The target is the tail terminator from Chloroflexi bacterium ADurb.Bin360, possibly a single domain of it.

Target sequence: MPRVTLPEIVDAVADKLRLATVIMPGELVARAFTVQSYDELTEAIQDLPTIQVYPELEQVDANGVTDRTTLKVGTQHAQVVLTIRTFARQRSHLADDMAAAVKCWDMVDKVLEDVSTDCLPFFDLTGIRAFNWTATFTPFQYGNVTYAGVEHTLNLEVY

Starting minibinder sequence: SFDDEELDYLAKAMLKVFPGAVEITPEELDDDDGLVVTVKRSDGDRIRILYDPETDTFSIEFDH

Computed backbone of the complex, before any changes:
Amino acid sequence: MPRVTLPEIVDAVADKLRLATVIMPGELVARAFTVQSYDELTEAIQDLPTIQVYPELEQVDANGVTDRTTLKVGTQHAQVVLTIRTFARQRSHLADDMAAAVKCWDMVDKVLEDVSTDCLPFFDLTGIRAFNWTATFTPFQYGNVTYAGVEHTLNLEVY
Amino acid sequence: SFDDEELDYLAKAMLKVFPGAVEITPEELDDDDGLVVTVKRSDGDRIRILYDPETDTFSIEFDH
């Protein structure tokens, strides 16, 4: 039997991010990220900064296979890819947008770094063997609004 | 297409992100319509933030 499920992995990552705080550029007081996981995603971003954590539910390739993120019962090893999308502010002024996105990146990246160097189990969830991540700074469309932010891609090896 | 006032504002914004920086230098790339912000930290490490206006994306490079 697999030791972890996809919802457990998503929730474990989201819970670590819920512990983080950030002092946004031009502010004096730290505040938490609003963090939305798997079944908490909303139709609109209501607070900023907001983090959404969700799995790659569809990996489309040239062969048309669309369900590659499903963990199978009895699988000893699985690859899981999560998207961590941080919405920093509504896109408006480049300098402020860049500063906000970079600050969000710095804090999210530090959470992942701290997990990677802390004692096991990773993300307080037994069954995660290893992980790595990359980050991309790109605007996000969500509804009719464009946001400045950062997307971390988190690759995990799990049981 | 960035004037000196816009570049100065950008440098001040980046200082809020990196308050321990000893130098923050924004500069336009020549005819490529790009922007580079170089952040020099007190330990000598450099962070380069490269903005591409065509895609409205940017990247961060770490220079040891």

All structures and all changes in binding described here are computational predictions, unconfirmed by measurement.

## Candidate 1

The binder is mutated from I to E at position 49 and D to A at position 56. Predicted affinity falls sharply, and no reliable bound structure emerges. In the starting design, I49 on strand 3 lies against target M98, while D56 on strand 4 forms a salt bridge with target R91 and touches P139. Either placing a charge beside methionine or removing the ion pair could be responsible.

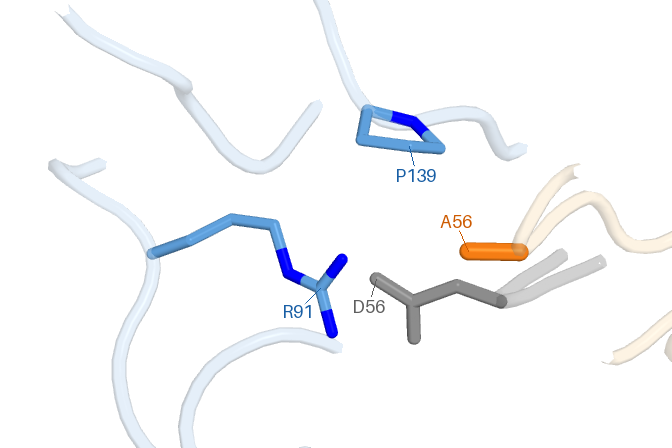
D to A at binder position 56 beside target R91 and P139, with the old side chain gray, the new one orange and target residues blue. Throughout, dashed lines are the polar contacts of just the one model drawn; the description keeps to bonds found in a majority of the models.

## Candidate 2

Mutating L to V at position 10 and L to D at position 29 is predicted to be harmless, though no improvement. On the binder's first helix, L10 rests on target A95, which the shorter valine only grazes. Loop position 29 has no lasting target contact with either side chain. The starting design remains the incumbent.

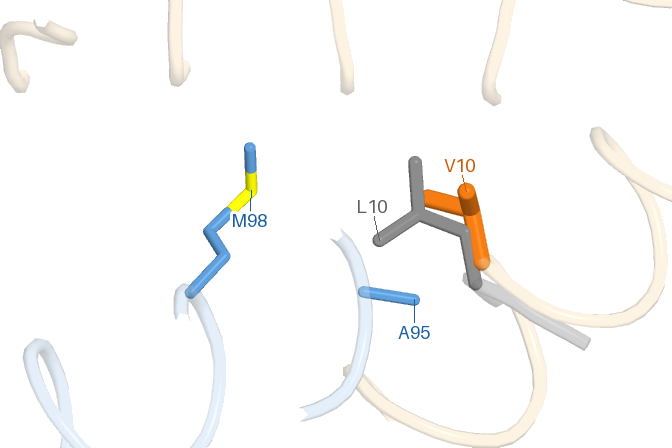
L to V at position 10, with target A95 and M98.

## Candidate 3

With Y to E at position 9 and K to Q at position 16, predicted affinity increases. Binder Y9 lies against target H93, A95 and D96 and hydrogen-bonds to D96; glutamate bonds to H93 instead. Binder K16 rests on target P25, whereas glutamine only brushes P25 and G26. Meanwhile, binder L10 gains contact with target L94 and M98, so the helix may sit better on this nonpolar patch. Both mutations enter the new incumbent.

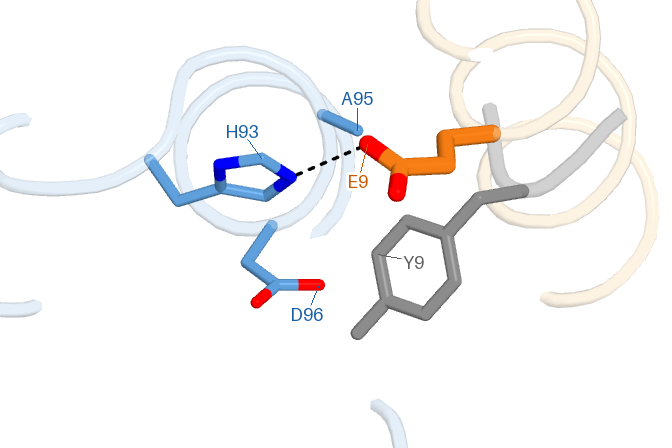
Y to E at position 9, with target H93, A95 and D96.

## Candidate 4

The mutations M to I at position 14 and F to M at position 58 are predicted to be very harmful. Binder M14 spans target M98 and A99, but isoleucine reaches only M98. Binder F58, on strand 4, fits among target M98, A101, V102 and F137. Methionine keeps its backbone hydrogen bond to F137 but loses A101 and V102. Neighboring nonpolar contacts also disappear, suggesting a looser interface core.

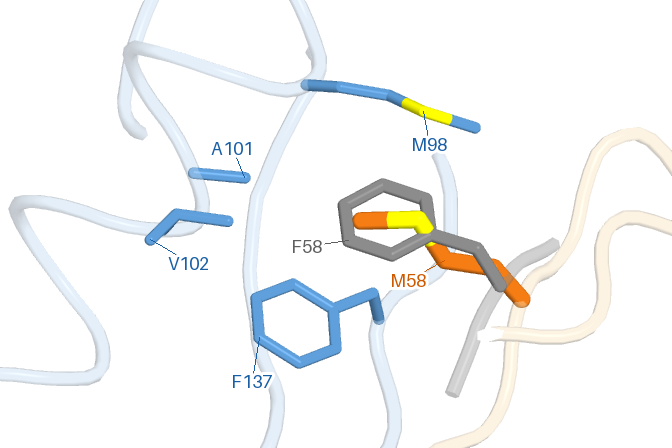
F to M at position 58, with target M98, A101, V102 and F137.

## Candidate 5

Predicted affinity is essentially unchanged by Q to E at position 16 and D to Q at position 56. Binder E16 gives up the faint contact with target P25 and G26. Binder Q56 still touches target P139 and replaces the salt bridge to R91 with a hydrogen bond, so a neutral polar partner appears adequate there. The incumbent stays.

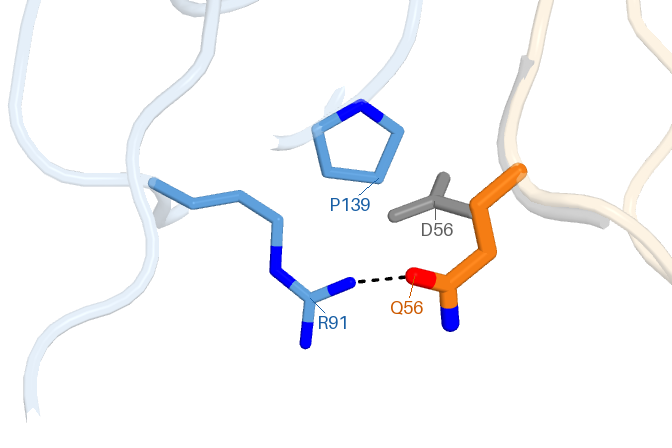
D to Q at position 56, with target R91 and P139.

## Candidate 6

This candidate carries M to K at position 14 and Q to M at position 16. Predicted affinity decreases greatly, leaving no dependable model of the complex. Binder Q16 is peripheral, but M14 covers target M98 and A99. Burying a charged lysine on that nonpolar surface is the likelier cost.

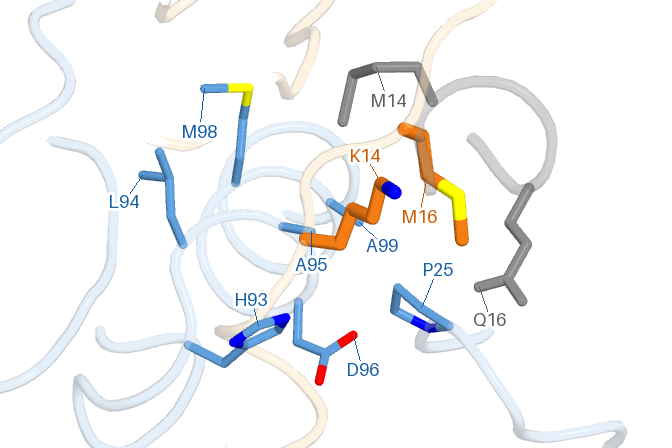
Q to M at position 16 and M to K at position 14, laid onto the incumbent's pose near target P25, L94, A95, M98 and A99.

## Candidate 7

Combining L to V at position 10 with I to V at position 60 is predicted to be harmful. Binder V10 keeps target A95 but loses L94 and M98. On strand 4, binder V60 keeps target W105 and F137 but loses V102. Valine at 10 was tolerated in candidate 2, so the cost may come from position 60, or from the additional contacts L10 has since acquired.

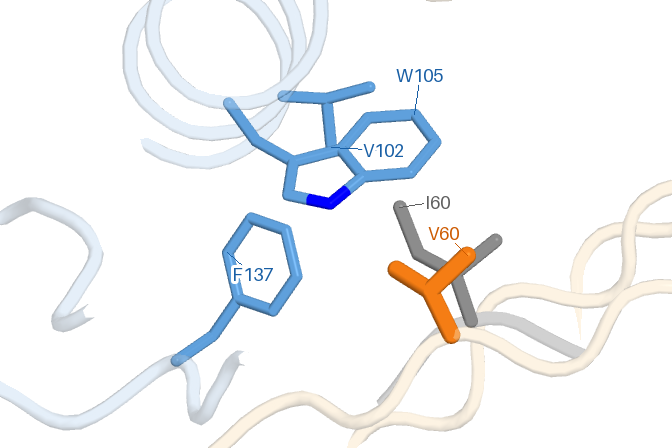
I to V at position 60, with target V102, W105 and F137.

## Candidate 8

The mutations are E to Q at position 9, Q to M at position 16 and I to V at position 49. Predicted affinity falls steeply. Binder Q9 loses the hydrogen bond to target H93 and merely skims A95, while binder M16 grazes target K103 instead of P25 and G26. Binder V49 still meets target M98. Elsewhere, binder M14 and I60 lose target A99 and W105, respectively. These modest shifts do not clearly explain so large a fall.

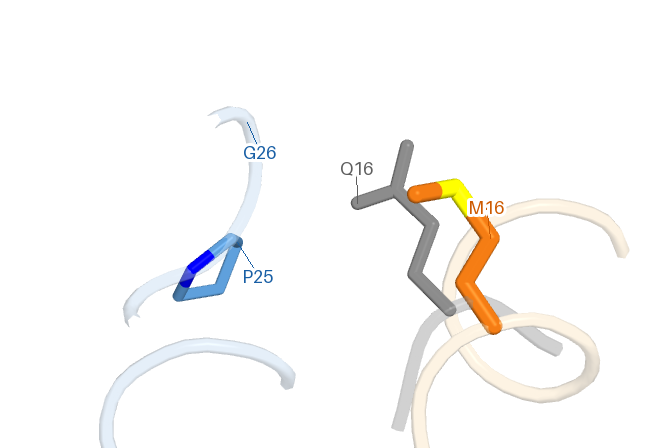
Q to M at position 16, with target P25 and G26.

## Candidate 9

Together, A to L at position 13, D to K at position 56 and F to Y at position 58 are predicted to be highly harmful, and the binder cannot be placed with confidence. Each is suspect. Leucine may crowd target A95, where binder A13 sits; lysine may repel target R91; and tyrosine brings a hydroxyl into the nonpolar site of binder F58.

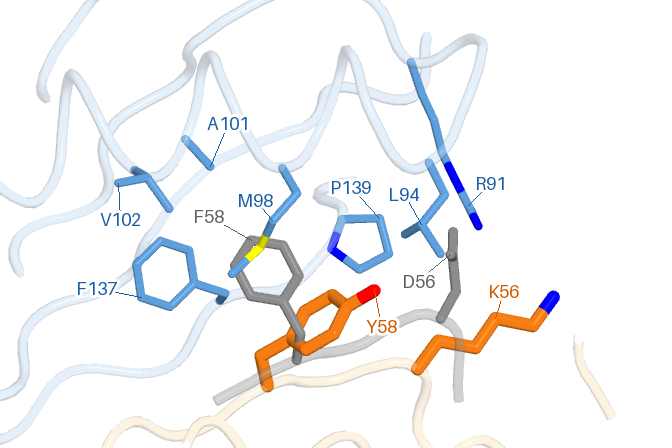
F to Y at position 58 and D to K at position 56, with target residues including R91, M98, V102 and F137.

## Candidate 10

Predicted affinity decreases with L to F at position 10, Q to L at position 16 and F to W at position 58. Binder F10 retains target L94, A95 and M98, and binder L16 settles on target P25. Binder W58 keeps target M98 and the backbone bond to F137 but trades A101 and V102 for L94. The larger ring may fit less well than phenylalanine.

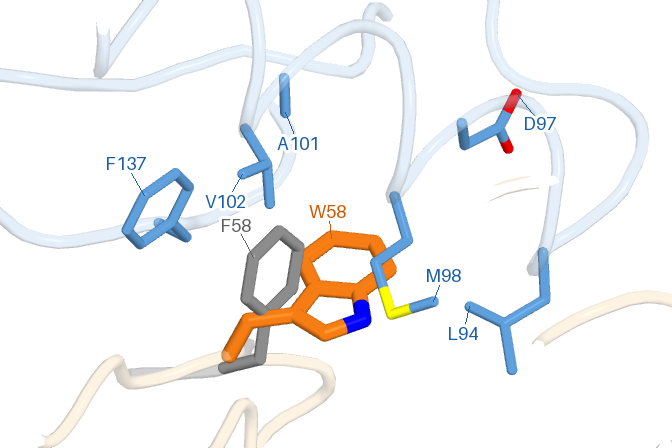
F to W at position 58, with target L94, D97, M98, A101, V102 and F137.

## Candidate 11

Next come L to N at position 10 and T to S at position 57. Predicted affinity falls a long way, and the bound arrangement becomes uncertain. Binder T57 lies against target T138, and serine removes only a methyl group. Asparagine is the more drastic change, presenting a polar amide where binder L10 covers target L94, A95 and M98.

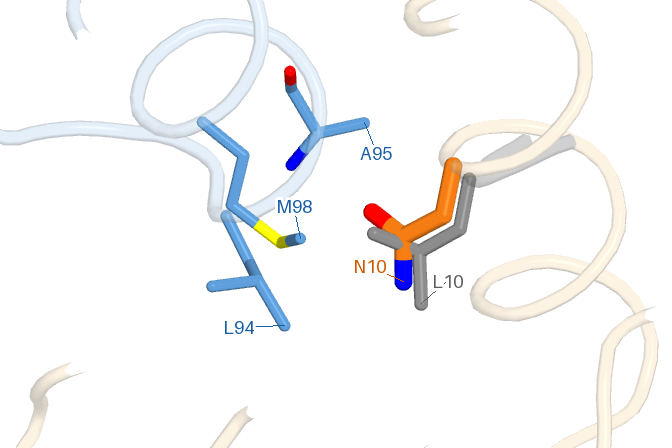
L to N at position 10, with target L94, A95 and M98.

## Candidate 12

The helix takes A to H at position 13, M to Q at position 14 and Q to I at position 16. The combination is predicted to be very harmful and yields no trustworthy complex. Binder A13 and M14 face target A95, M98 and A99, a surface that probably suits neither a bulky histidine nor a polar glutamine. Binder Q16 has little contact to lose.

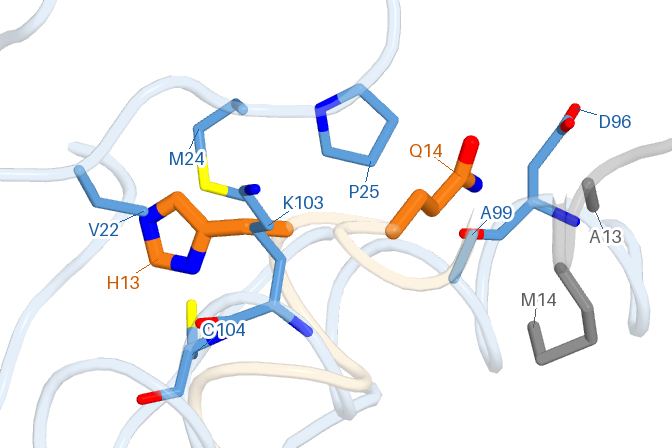
M to Q at position 14 and A to H at position 13, laid onto the incumbent's pose near target P25, D96, A99 and K103.

## Candidate 13

After F to H at position 2 and Q to H at position 16, predicted affinity decreases sharply. Neither histidine keeps a stable target contact. Binder F2, in the N-terminal loop, had rested on target L94, and binder L10 now loses L94 as well. Uncovering this leucine plausibly costs more than losing the light touch of binder Q16 on target P25 and G26.

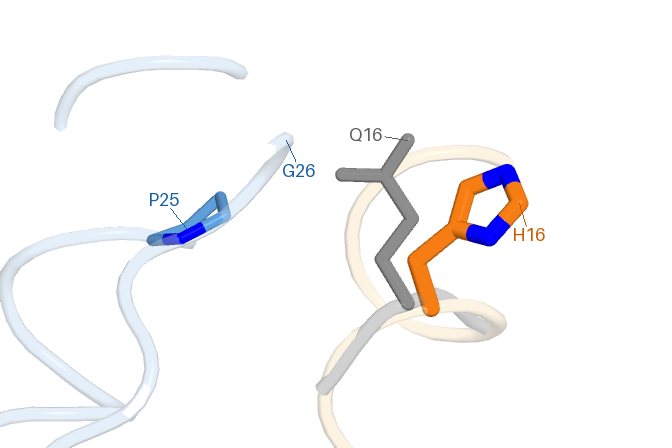
Q to H at position 16, with target P25 and G26.

## Candidate 14

Pairing F to H at position 2 with F to N at position 18 is predicted to be severely harmful, with no credible binding geometry. In the incumbent, these loop phenylalanines cover target L94 and V102, respectively. More polar side chains are probably poor partners for both aliphatic residues.

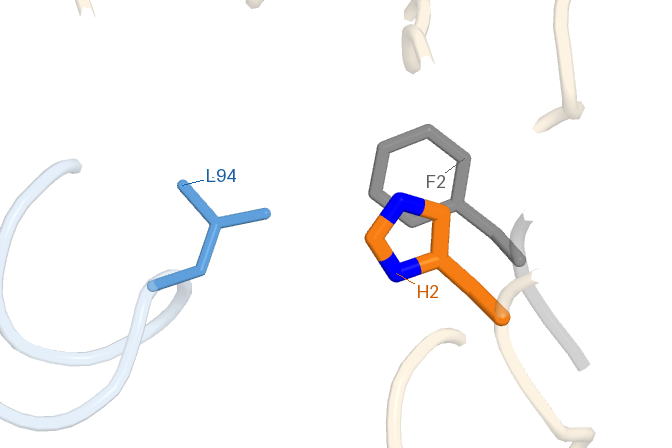
F to H at position 2, with target L94.

## Candidate 15

Here the mutations are V to L at position 36 and T to S at position 57, and predicted affinity rises. Binder position 36, on strand 2, has no persistent target contact before or after. Binder S57 meets target T138 just as threonine does. Binder L10 and I60 actually lose contacts, so the interface does not explain the gain. Both mutations join the incumbent, and the tolerance of serine points toward N10 as the problem in candidate 11.

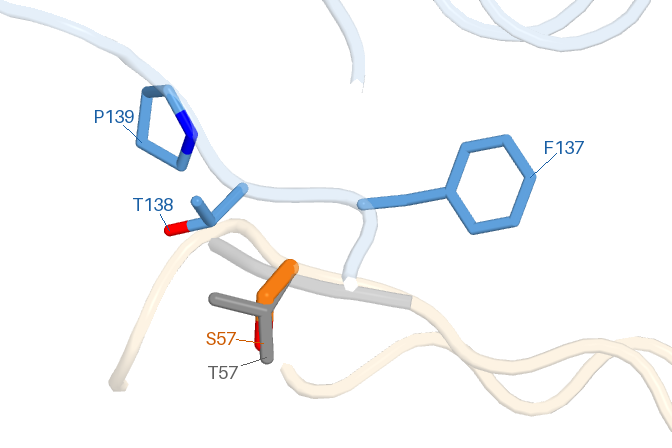
T to S at position 57, with target F137, T138 and P139.

## Candidate 16

Changing V to N at position 17 and F to I at position 58 makes predicted affinity fall substantially. Binder V17 contacts target A99, V102 and K103; asparagine exchanges V102 for P25. Binder I58 keeps target M98 and F137 but loses A101, V102 and the backbone hydrogen bond. New contacts, including binder M14 with target V102 and a hydrogen bond from binder Y51 to target R91, apparently do not compensate.

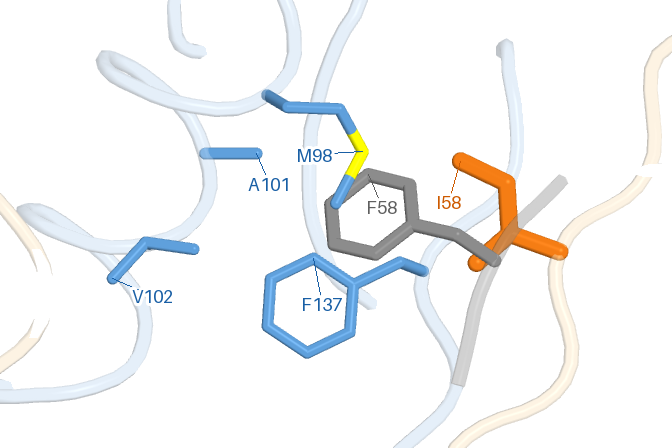
F to I at position 58, with target M98, A101, V102 and F137.

## Candidate 17

The pair F to S at position 2 and F to Y at position 62 is predicted to be harmful. Binder Y62 preserves the contact of F62 with target W105, and binder I60 regains target V102. Binder S2, however, lets go of target L94, the more evident loss and an echo of candidate 13.

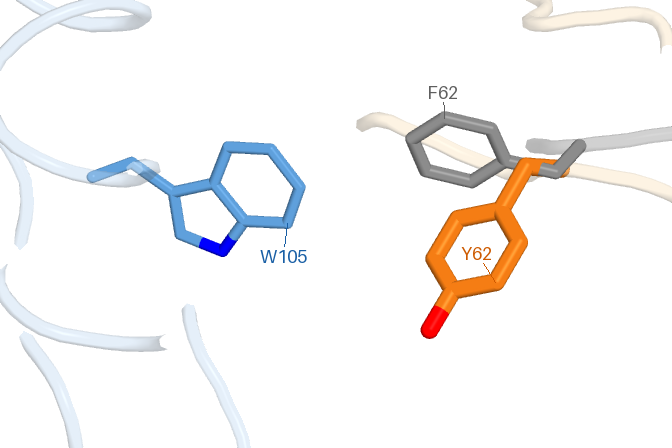
F to Y at position 62, with target W105.

## Candidate 18

With F to N at position 18 and I to V at position 49, predicted affinity decreases drastically and no convincing complex is modelled. Asparagine removes the binder ring covering target V102, and valine shortens the side chain facing target M98. Each has appeared in another strongly disfavored candidate, so their effects cannot be separated.

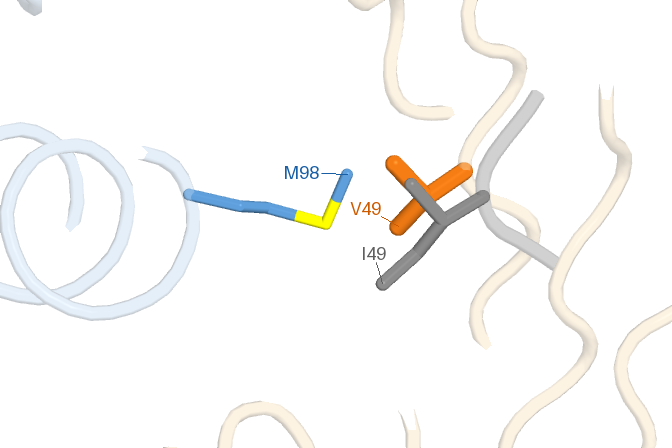
I to V at position 49, with target M98.

## Candidate 19

Mutating E to A at position 9, F to Y at position 18 and S to R at position 57 is predicted to be helpful. By now binder E9 only grazes target A95, as does alanine. Binder Y18 keeps an aromatic ring on target V102. Binder R57 retains target T138, adds a hydrogen bond to it and also lies against F137. Elsewhere, binder L10 and I60 recover target L94 and V102, respectively, while Y51 loses M98. Arginine's longer reach is a plausible contributor, though it is not tested alone. All three mutations are kept.

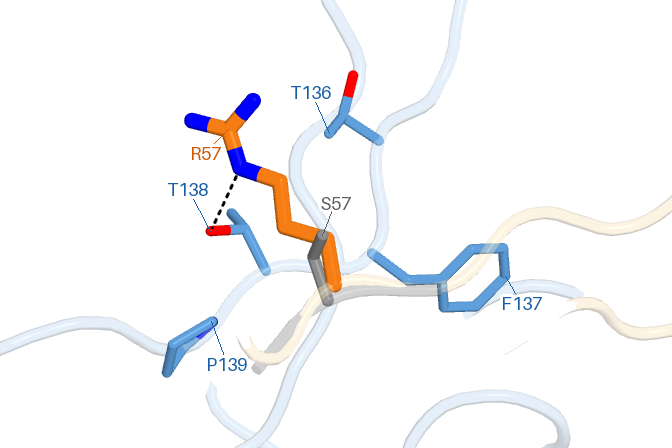
S to R at position 57, with target T136, F137, T138 and P139.

## What the predictions favor

Candidate 19 is the best design, with a confidently modelled interface and predicted affinity far above that of the start. It differs from the starting binder at A9, Q16, Y18, L36 and R57.

Final sequence: SFDDEELDALAKAMLQVYPGAVEITPEELDDDDGLLVTVKRSDGDRIRILYDPETDRFSIEFDH

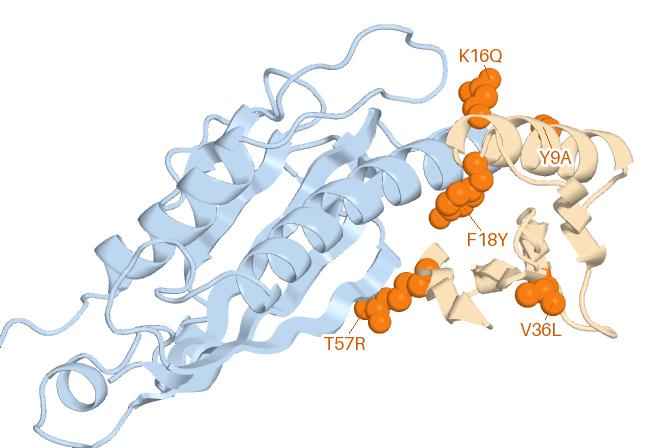
The final complex, with the target pale blue, the binder pale orange and side chains that differ from the start as orange spheres.

The predictions favor nonpolar cover for the target helix from L94 to V102. The binder supplies it with F2, L10, a small A13, M14, V17 and an aromatic residue at 18, supported by I49 and Y51. Binder strand 4 pairs its backbone with target F137 through F58, whose ring also reaches M98, A101 and V102. Every candidate replacing that phenylalanine fares worse, though always with other mutations present. Binder I60 and F62 extend the nonpolar surface toward target W105.

Polar side chains are favored at the rim: aspartate or glutamine at binder position 56 for target R91, arginine at 57 for T138, and glutamine at 16, which in the final model hydrogen-bonds to the backbone of G26. Position 9 needs no large side chain. Because the mutations come in combinations, individual preferences remain inferences, but the predictions argue against bulk at 13, a positive charge at 56, shortening I49 or I60, and polar or charged replacements at 2, 10, 14, 17 and 49, or asparagine at 18.